The target is a segment of an arthropod protein containing a protein kinase domain. Its binding site spans a helix bearing both charged and hydrophobic side chains, along with neighbouring strands and loops.

Target sequence: MIYVDETDPIDENEEPPFQPRNVHVKKTNPTVEYTLGEELGRGKFGVVRLCFEKKSKKKLAAKFIKTISSQDRKDVEREVEIMCALQHPRLLQLYDAFDDGKNQMCLIMEW

Starting nanobody sequence: QVQLVESGGGLVQAGGSLRLSCAASGSTSDIVLMGWYRQAPGKQRDFLAVILNKYTTNYADSVKGRFTISRDNAKNTAYLQMNSLKVEDTAVYYCAAISRTEGGKEYWGQGTQVTVSS

Predicted complex (target, then binder):
């Protein structure tokens, strides 16, 4: 039979509901929990490196973001909050986050 | 409710540049993502770029290095800077936005035509 009613968005189809991680910014260095590897990319605001979670050996990406000002930190903290609740097929999923008080923050992402 | 209006399209020679704008109005404080797509005649809509903020963007391989997405949250506007345009870039360009409310509802503009002549 023809299914005529349609209100769906373009992307579907992972199993609903998705399971966002409950990520909070940790005040430690990411190397406590992750082994860092080769640089995967570099941009204006930071660098992305390969990394592995020590407990699980899970392959992940570590995005290091320059946070020179307190406003930079607030902006990145806001991103963490948004990404915990957001699943989008064109964005990597947030896995973990770190701010050890230096001039950078680290976001761990699934790929 | 969010409304999106694209502007900046038009006719341009190959090798040239255009900057598209997408102005959002309405409940704009709930917008978390903005993005650009395009659709050429007879083809499916293609993803081009998406932006969360200046730290977090993604691009289709076909436009990396030529197109740059940016966002001005004070103006609730997303931009697509398109350089080194090719005839193959001819399409209707659509802006999209995702709101954190209403279950992550997607909003789309009506599109703006870009025509690249040889």
């Amino acid at each position: 039979m023809i299914y005529v009613d349609e209100t769906d968005p373009i992307d579907e189809n992972e199993e609903p509901p998705f399971q966002p991680r409950n990520v909070h910014v940790k005040k430690t260095n990411p190397t406590v929990e992750y082994t860092l590897g080769e640089e995967l990319g570099r941009g204006k605001f930071g660098v992305v490196r390969l990394c592995f979670e020590k407990k699980s050996k899970k392959k992940l990406a570590a995005k290091f973001i320059k946070t020179i000002s307190s406003q930079d930190r607030k902006d990145v903290e806001r991103e963490v909050e948004i990404m915990c609740a957001l699943q989008h097929p064109r964005l990597l999923q947030l896995y973990d986050a770190f701010d050890d008080g230096k001039n950078q923050m680290c976001l761990i992402m699934e790929w | 409710q969010v409304q999106l209006v694209e502007s900046g399209g038009g006719l341009v020679q190959a090798g040239g540049s255009l900057r598209l704008s997408c102005a959002a109005s309405g409940s704009t404080s709930d917008i978390v993502l903005m993005g650009w797509y395009r659709q050429a005649p007879g083809k499916q809509r293609d993803f081009l770029a998406v932006i969360l903020n200046k730290y977090t963007t993604n691009y289709a391989d076909s436009v990396k290095g030529r197109f740059t997405i940016s966002r001005d949250n004070a103006k609730n506007t997303a931009y697509l800077q398109m350089n080194s345009l090719k005839v193959e870039d001819t399409a209707v360009y659509y802006c999209a936005a995702i709101s954190r409310t209403e279950g992550g509802k997607e909003y789309w503009g009506q599109g703006t035509q870009v025509t690249v002549s040889s």

Residues are numbered sequentially along each chain, without an antibody numbering scheme. All structures and effects here are computed, and none has been confirmed by experiment.

The binder initially makes most of its contacts through CDR2, its second complementarity-determining region. Every edit is to the binder, and each step is built on and compared with the best design so far.

## Step 1: positions 50 and 100

Q: What happens on changing valine 50 to alanine and arginine 100 to glycine?

A: Predicted affinity falls, so the starting design stays. Val50 rested against the target's Arg90 and Leu91, while Arg100 lay near the like-charged target Arg78. The variant has no reliable pose, but lost packing may outweigh any relief from repulsion.

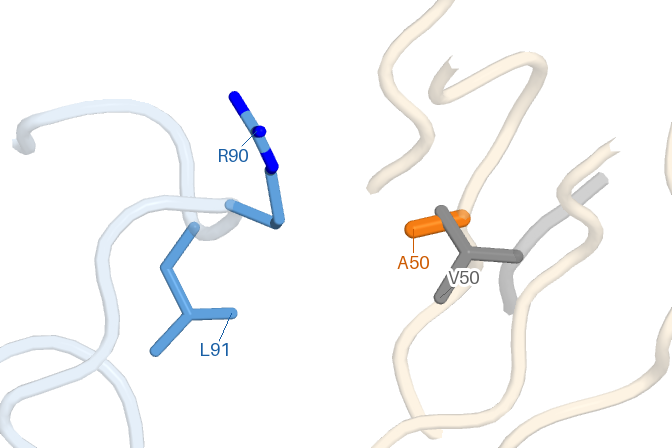
Valine 50 to alanine beside target Arg90 and Leu91, with the old side chain gray, the new one orange and target residues blue. Dashes in these pictures mark polar contacts in a single prediction; some don't hold up in repeat predictions, and the text doesn't count them.

## Step 2: positions 50 and 58

Q: What if valine 50 to alanine comes with asparagine 58 to serine?

A: The pair is predicted to bind more weakly and is dropped. Asn58 lay against target Arg90 and hydrogen-bonded to its backbone. Both replacements are shorter and may not reach their partners, though their placement is uncertain.

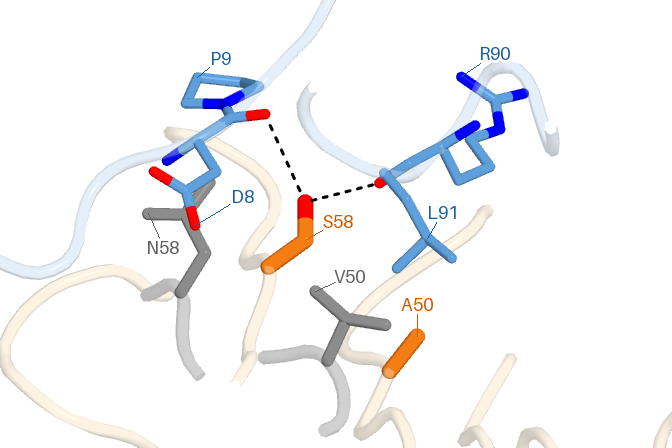
Asparagine 58 to serine and valine 50 to alanine, near target Arg90 and Leu91.

## Step 3: positions 52, 56 and 58

Q: How do leucine 52 to methionine, threonine 56 to lysine and asparagine 58 to aspartate fare?

A: They come out far behind in the prediction. Leu52 touched target Glu79 and Met83, and Thr56 hydrogen-bonded to target Lys63 and Glu79. A lysine beside Lys63 could be repelled, but there is no dependable structure to check.

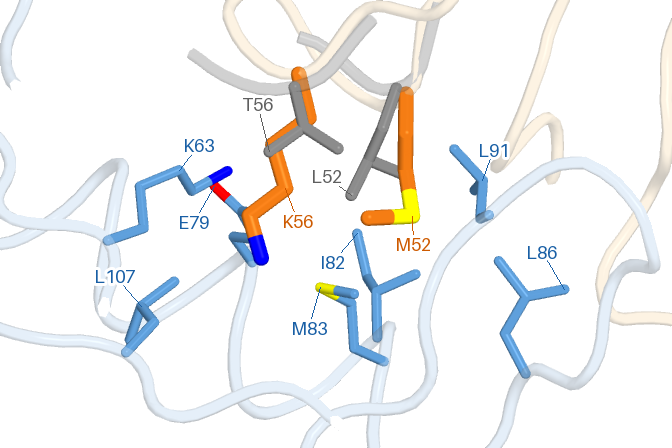
Leucine 52 to methionine and threonine 56 to lysine, overlaid on the earlier pose near target Lys63, Glu79 and Met83.

## Step 4: positions 58 and 98

Q: What follows from asparagine 58 to histidine and isoleucine 98 to valine?

A: Predicted affinity is about level, and the starting design stays. His58 loses the hydrogen bond and only grazes target Arg90. In CDR3, Val98 just brushes target Leu86 and His88, where isoleucine packed against His88. New packing between binder Asn53 and target Glu79 may compensate.

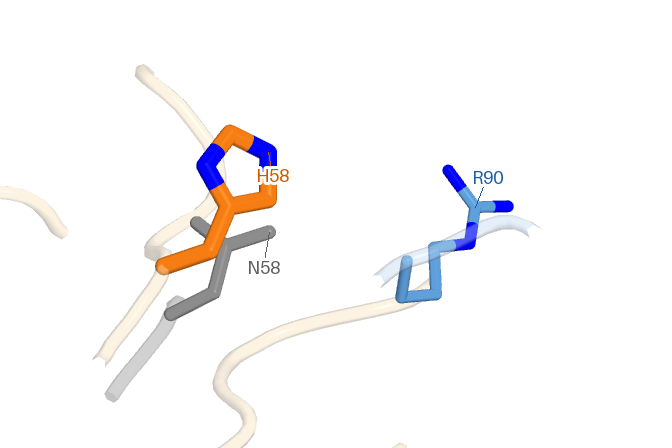
Asparagine 58 to histidine beside target Arg90.

## Step 5: positions 33, 56 and 58

Q: What about leucine 33 to tryptophan, threonine 56 to histidine and asparagine 58 to glutamine?

A: Predicted affinity falls. Leu33, in CDR1, nestled against the target's loop residues Leu86, His88 and Leu91. All three replacements are larger, so crowding is plausible, although the new contacts are unresolved.

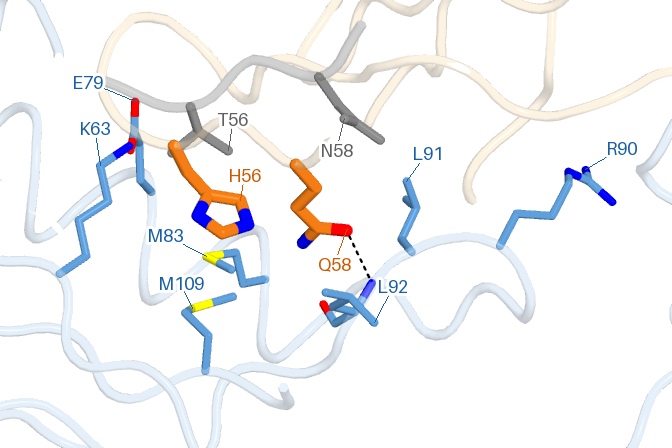
Threonine 56 to histidine and asparagine 58 to glutamine, near target Lys63, Glu79 and Arg90.

## Step 6: positions 55 and 104

Q: What is the effect of tyrosine 55 to phenylalanine with glycine 104 to proline?

A: Predicted affinity rises sharply, making this the best design so far. Phe55 keeps tyrosine's packing against target Phe45, Ile65 and Val76 and its backbone hydrogen bond to Lys63. It also touches target Asp72, which now forms a salt bridge with binder Lys54.

Removing the hydroxyl may suit this largely hydrophobic patch. Position 104 has no steady contact before or after, but proline could stiffen CDR3. Neither edit can be credited alone.

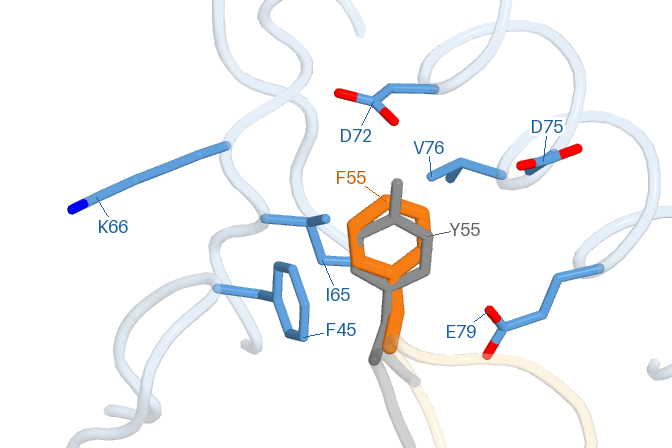
Tyrosine 55 to phenylalanine among target Phe45, Ile65, Asp72 and Val76.

## Step 7: positions 54 and 56

Q: Where do lysine 54 to leucine and threonine 56 to asparagine lead?

A: The variant comes out behind in the prediction. Leu54 lies against target Asp75 but cannot keep the Asp72 salt bridge. Asn56 touches target Met83 and makes a backbone hydrogen bond with Glu79. The pose shifts, and binder positions 55 and 56 both lose their bonds to target Lys63. These polar losses probably contribute.

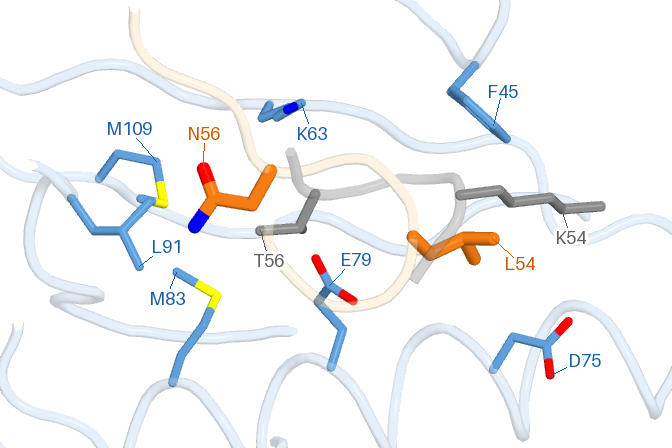
Threonine 56 to asparagine and lysine 54 to leucine, near target Lys63, Asp75 and Glu79.

## Step 8: positions 55 and 57

Q: What do phenylalanine 55 to aspartate and threonine 57 to asparagine do?

A: Predicted affinity falls steeply, and no clear pose emerges. Thr57 had no steady contact, so the likelier cause is putting a small, charged group where the ring covered target Phe45, Ile65 and Val76.

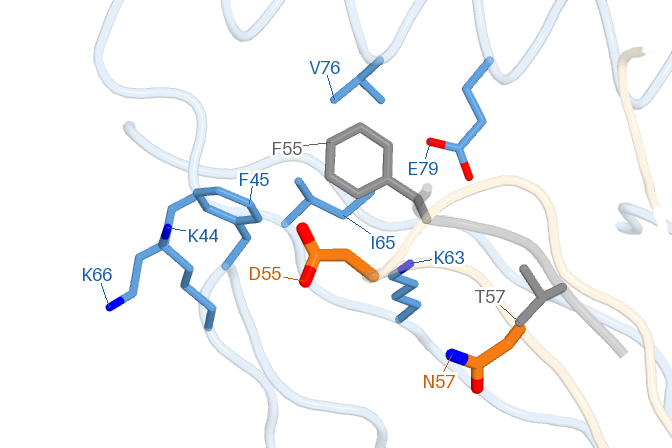
Phenylalanine 55 to aspartate and threonine 57 to asparagine, with target Phe45, Ile65 and Val76.

## Step 9: positions 32, 55 and 100

Q: How does the design respond to valine 32 to tryptophan, phenylalanine 55 to tyrosine and arginine 100 to tyrosine?

A: It is predicted to bind far more weakly and cannot be placed reliably. Val32 met target Ile82, where tryptophan may be too bulky. Restoring the hydroxyl at 55 also undoes part of step 6.

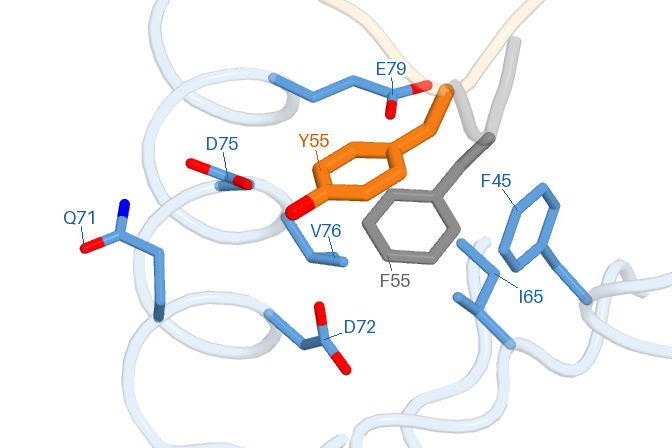
Phenylalanine 55 to tyrosine, overlaid on the earlier pose near target Phe45, Ile65 and Val76.

## Step 10: positions 56, 58 and 100

Q: What results from threonine 56 to aspartate, asparagine 58 to tyrosine and arginine 100 to leucine?

A: Predicted affinity falls a long way. Aspartate could repel target Glu79, threonine's hydrogen-bond partner, and tyrosine may not fit asparagine's place against target Arg90. With the pose uncertain, both remain conjecture.

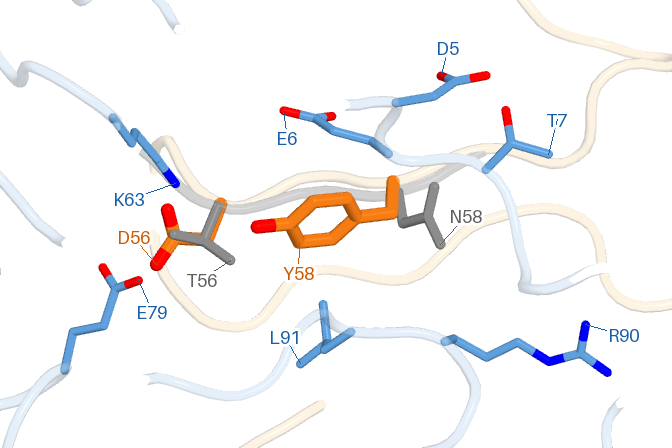
Asparagine 58 to tyrosine and threonine 56 to aspartate, overlaid on the earlier pose near target Lys63, Glu79 and Arg90.

## Step 11: positions 33, 50 and 58

Q: What about leucine 33 to isoleucine, valine 50 to glycine and asparagine 58 to phenylalanine?

A: These come out far behind in the prediction, without a trustworthy pose. Leu33 and Val50 both touched target Leu91. Altering one's branching and removing the other's side chain may loosen that packing, while phenylalanine cannot supply asparagine's side-chain hydrogen bond.

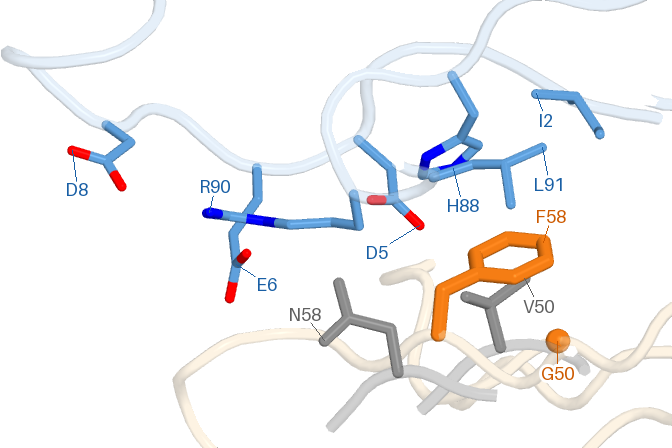
Asparagine 58 to phenylalanine and valine 50 to glycine, near target His88, Arg90 and Leu91.

## Step 12: positions 52, 58 and 59

Q: How do leucine 52 to methionine, asparagine 58 to leucine and tyrosine 59 to glutamine fare?

A: The variant is predicted to bind much more weakly. Leu52 fitted against target Glu79, Ile82 and Met83, whereas Tyr59 had no steady contact. The new contacts are unknown, but a more flexible chain at 52 and loss of the amide at 58 could both matter.

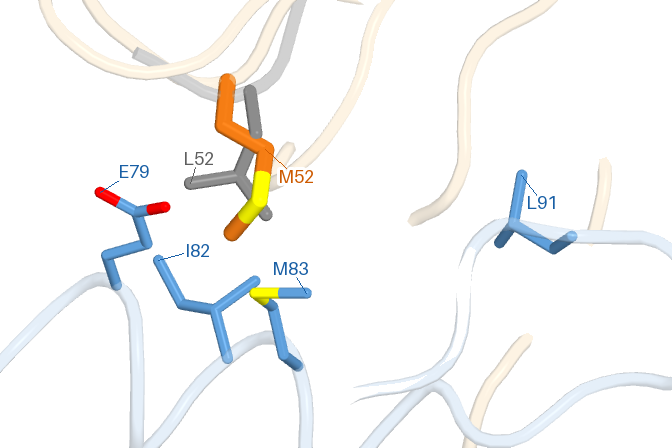
Leucine 52 to methionine among target Glu79, Ile82, Met83 and Leu91.

## Step 13: positions 33, 57 and 58

Q: What follows from leucine 33 to aspartate, threonine 57 to arginine and asparagine 58 to tyrosine?

A: Predicted affinity falls heavily, so the step 6 design stays. The geometry is unclear, but burying aspartate against target Leu86 and Leu91 would be costly, and tyrosine may forfeit the bond to target Arg90.

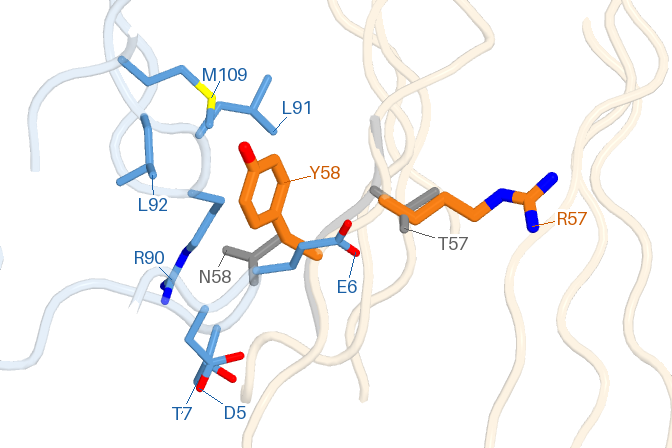
Asparagine 58 to tyrosine and threonine 57 to arginine, overlaid on the earlier pose near target Arg90, Leu91 and Leu92.

## Step 14: positions 53 and 54

Q: What happens with asparagine 53 to leucine and lysine 54 to arginine?

A: The design is predicted to bind more tightly, and both edits are carried forward. Asn53 hydrogen-bonded to target Glu79; Leu53 does so through its backbone and packs along target Arg78, Glu79 and Ile82.

Arg54 gives up lysine's contact with target Phe45 but forms salt bridges with both Asp72 and Asp75, plus a backbone bond to Glu79. Its broad charged group seems suited to these acids, a helical turn apart, though either edit could drive the gain.

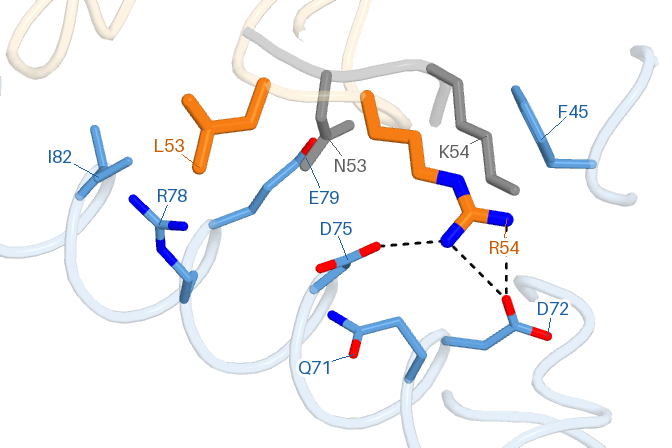
Lysine 54 to arginine and asparagine 53 to leucine, beside target Asp72, Asp75, Glu79 and Ile82.

## Step 15: positions 56, 100 and 102

Q: What do threonine 56 to isoleucine, arginine 100 to isoleucine and glutamate 102 to tyrosine do?

A: They come out ahead in the prediction, and all are kept. Ile56 loses threonine's side-chain hydrogen bond to target Glu79, retains the backbone one, and packs against target Lys63, Met83 and Leu107. Binder Leu53 loses its backbone bond to Glu79.

Arg100 by now only grazed target Glu81 and Ile82, Ile100 just skims target Arg78, and position 102 has no steady contact. This suggests hydrophobic packing at 56 as the cause, without isolating it.

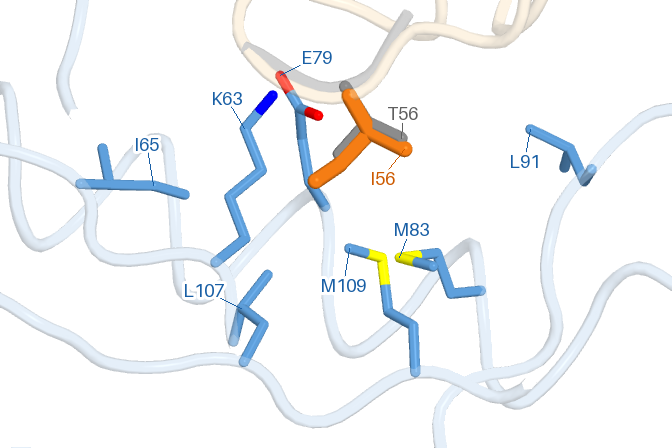
Threonine 56 to isoleucine among target Lys63, Glu79, Met83 and Leu107.

## Step 16: positions 52 and 58

Q: Where do leucine 52 to tyrosine and asparagine 58 to arginine lead?

A: Predicted affinity falls sharply. Tyr52 still touches target Ile82 and Met83 but loses Glu79 and Leu91, and Arg58 leaves target Arg90 for Leu92. The binder shifts, perhaps to accommodate the bulk. Its Tyr37 and Ile98 reach target Ile2, but its Leu33 leaves target His88, and its Phe47 and Val50 leave target Arg90.

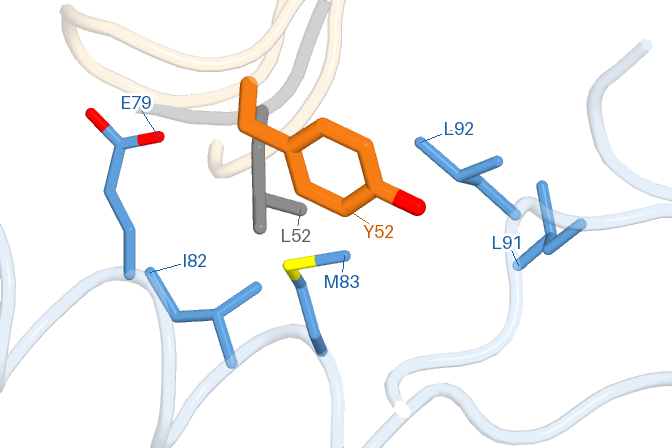
Leucine 52 to tyrosine near target Glu79, Ile82, Met83 and Leu91.

## Step 17: positions 33 and 55

Q: What is the effect of leucine 33 to phenylalanine with phenylalanine 55 to tryptophan?

A: The pair comes out far behind in the prediction. Phe33 still meets target His88 and Leu91. Trp55 keeps the hydrophobic patch and backbone bonds, trading target Asp75 for Asp72, and binder Arg54 stops packing against Asp75. Such modest changes do not explain the size of the loss.

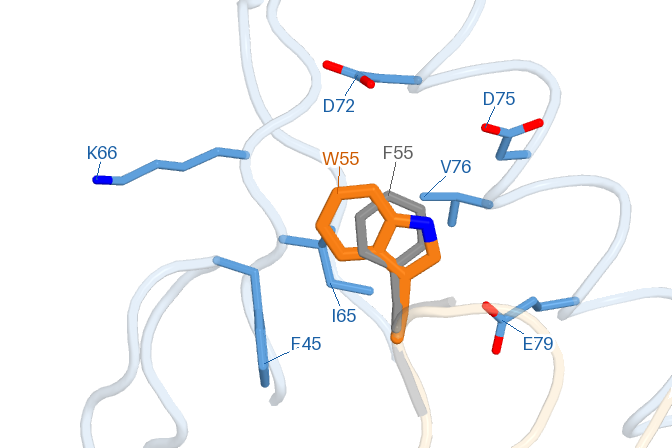
Phenylalanine 55 to tryptophan among target Phe45, Ile65, Asp72 and Val76.

## Step 18: positions 33 and 55

Q: How about leucine 33 to histidine with phenylalanine 55 to tyrosine?

A: This is predicted to bind far more weakly. Both edits bring polar groups to largely hydrophobic contacts, beside target Leu91 and Phe45 respectively. Burying those groups may be unfavorable, though no reliable pose confirms it.

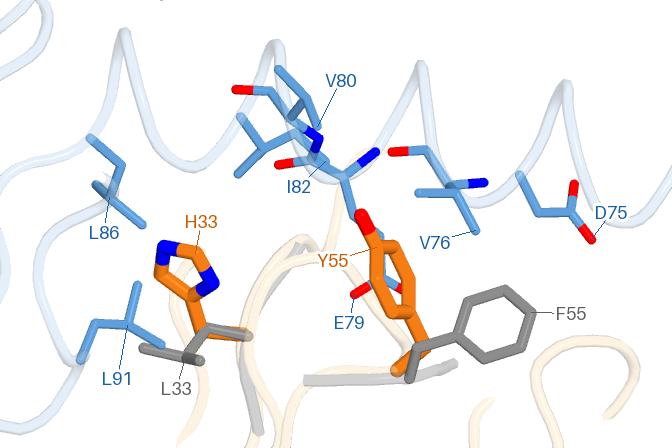
Phenylalanine 55 to tyrosine and leucine 33 to histidine, overlaid on the earlier pose near target Val76, Leu86 and Leu91.

## Step 19: positions 52 and 98

Q: What results from leucine 52 to lysine and isoleucine 98 to valine?

A: Predicted affinity falls steeply, and the pose is unresolved. Leu52 sat among target Glu79, Ile82, Met83 and Leu91. Since Val98 was tolerated in step 4, a charge in this mostly hydrophobic spot is the stronger suspect.

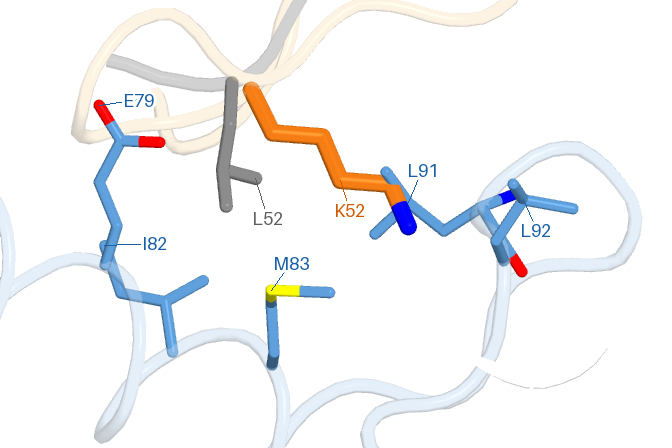
Leucine 52 to lysine, overlaid on the earlier pose near target Glu79, Ile82, Met83 and Leu91.

## What the predictions favor

The best design overall comes from step 15 and is predicted to bind far more tightly than the start. It carries Leu53, Arg54, Phe55, Ile56, Ile100, Tyr102 and Pro104.

Final sequence: QVQLVESGGGLVQAGGSLRLSCAASGSTSDIVLMGWYRQAPGKQRDFLAVILLRFITNYADSVKGRFTISRDNAKNTAYLQMNSLKVEDTAVYYCAAISITYGPKEYWGQGTQVTVSS

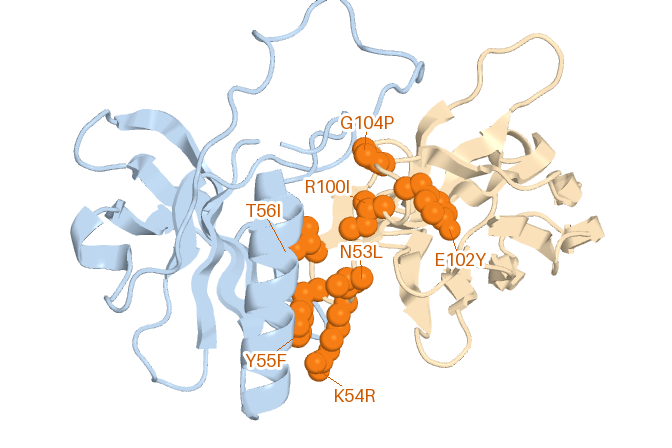
The final complex, with the target pale blue, the binder pale orange and side chains that differ from the start as orange spheres.

The predictions favor an interface carried by CDR2, although edits always came in groups, so individual preferences are inferred. Phenylalanine at 55 covers target Phe45, Ile65 and Val76. Branched hydrophobic side chains at 52, 53 and 56 cover target Ile82, Met83, Leu91 and Leu107. Arginine at 54 pairs with target Asp72 and Asp75, while the binder's backbone hydrogen-bonds to target Lys63 and Glu79.

Alongside, binder Leu33 and Ile98 hold target His88, and binder Phe47, Val50 and Asn58 hold target Arg90. CDR3 otherwise touches little, though its Pro104 meets target Ile2 in the final model.

The predictions disfavor charge at binder positions 33, 52, 55 and 56, aromatic bulk at 33 and 52, anything larger than phenylalanine at 55, and shrinking Val50. At 58 they favor keeping asparagine, with histidine the only replacement tried in a design that holds level.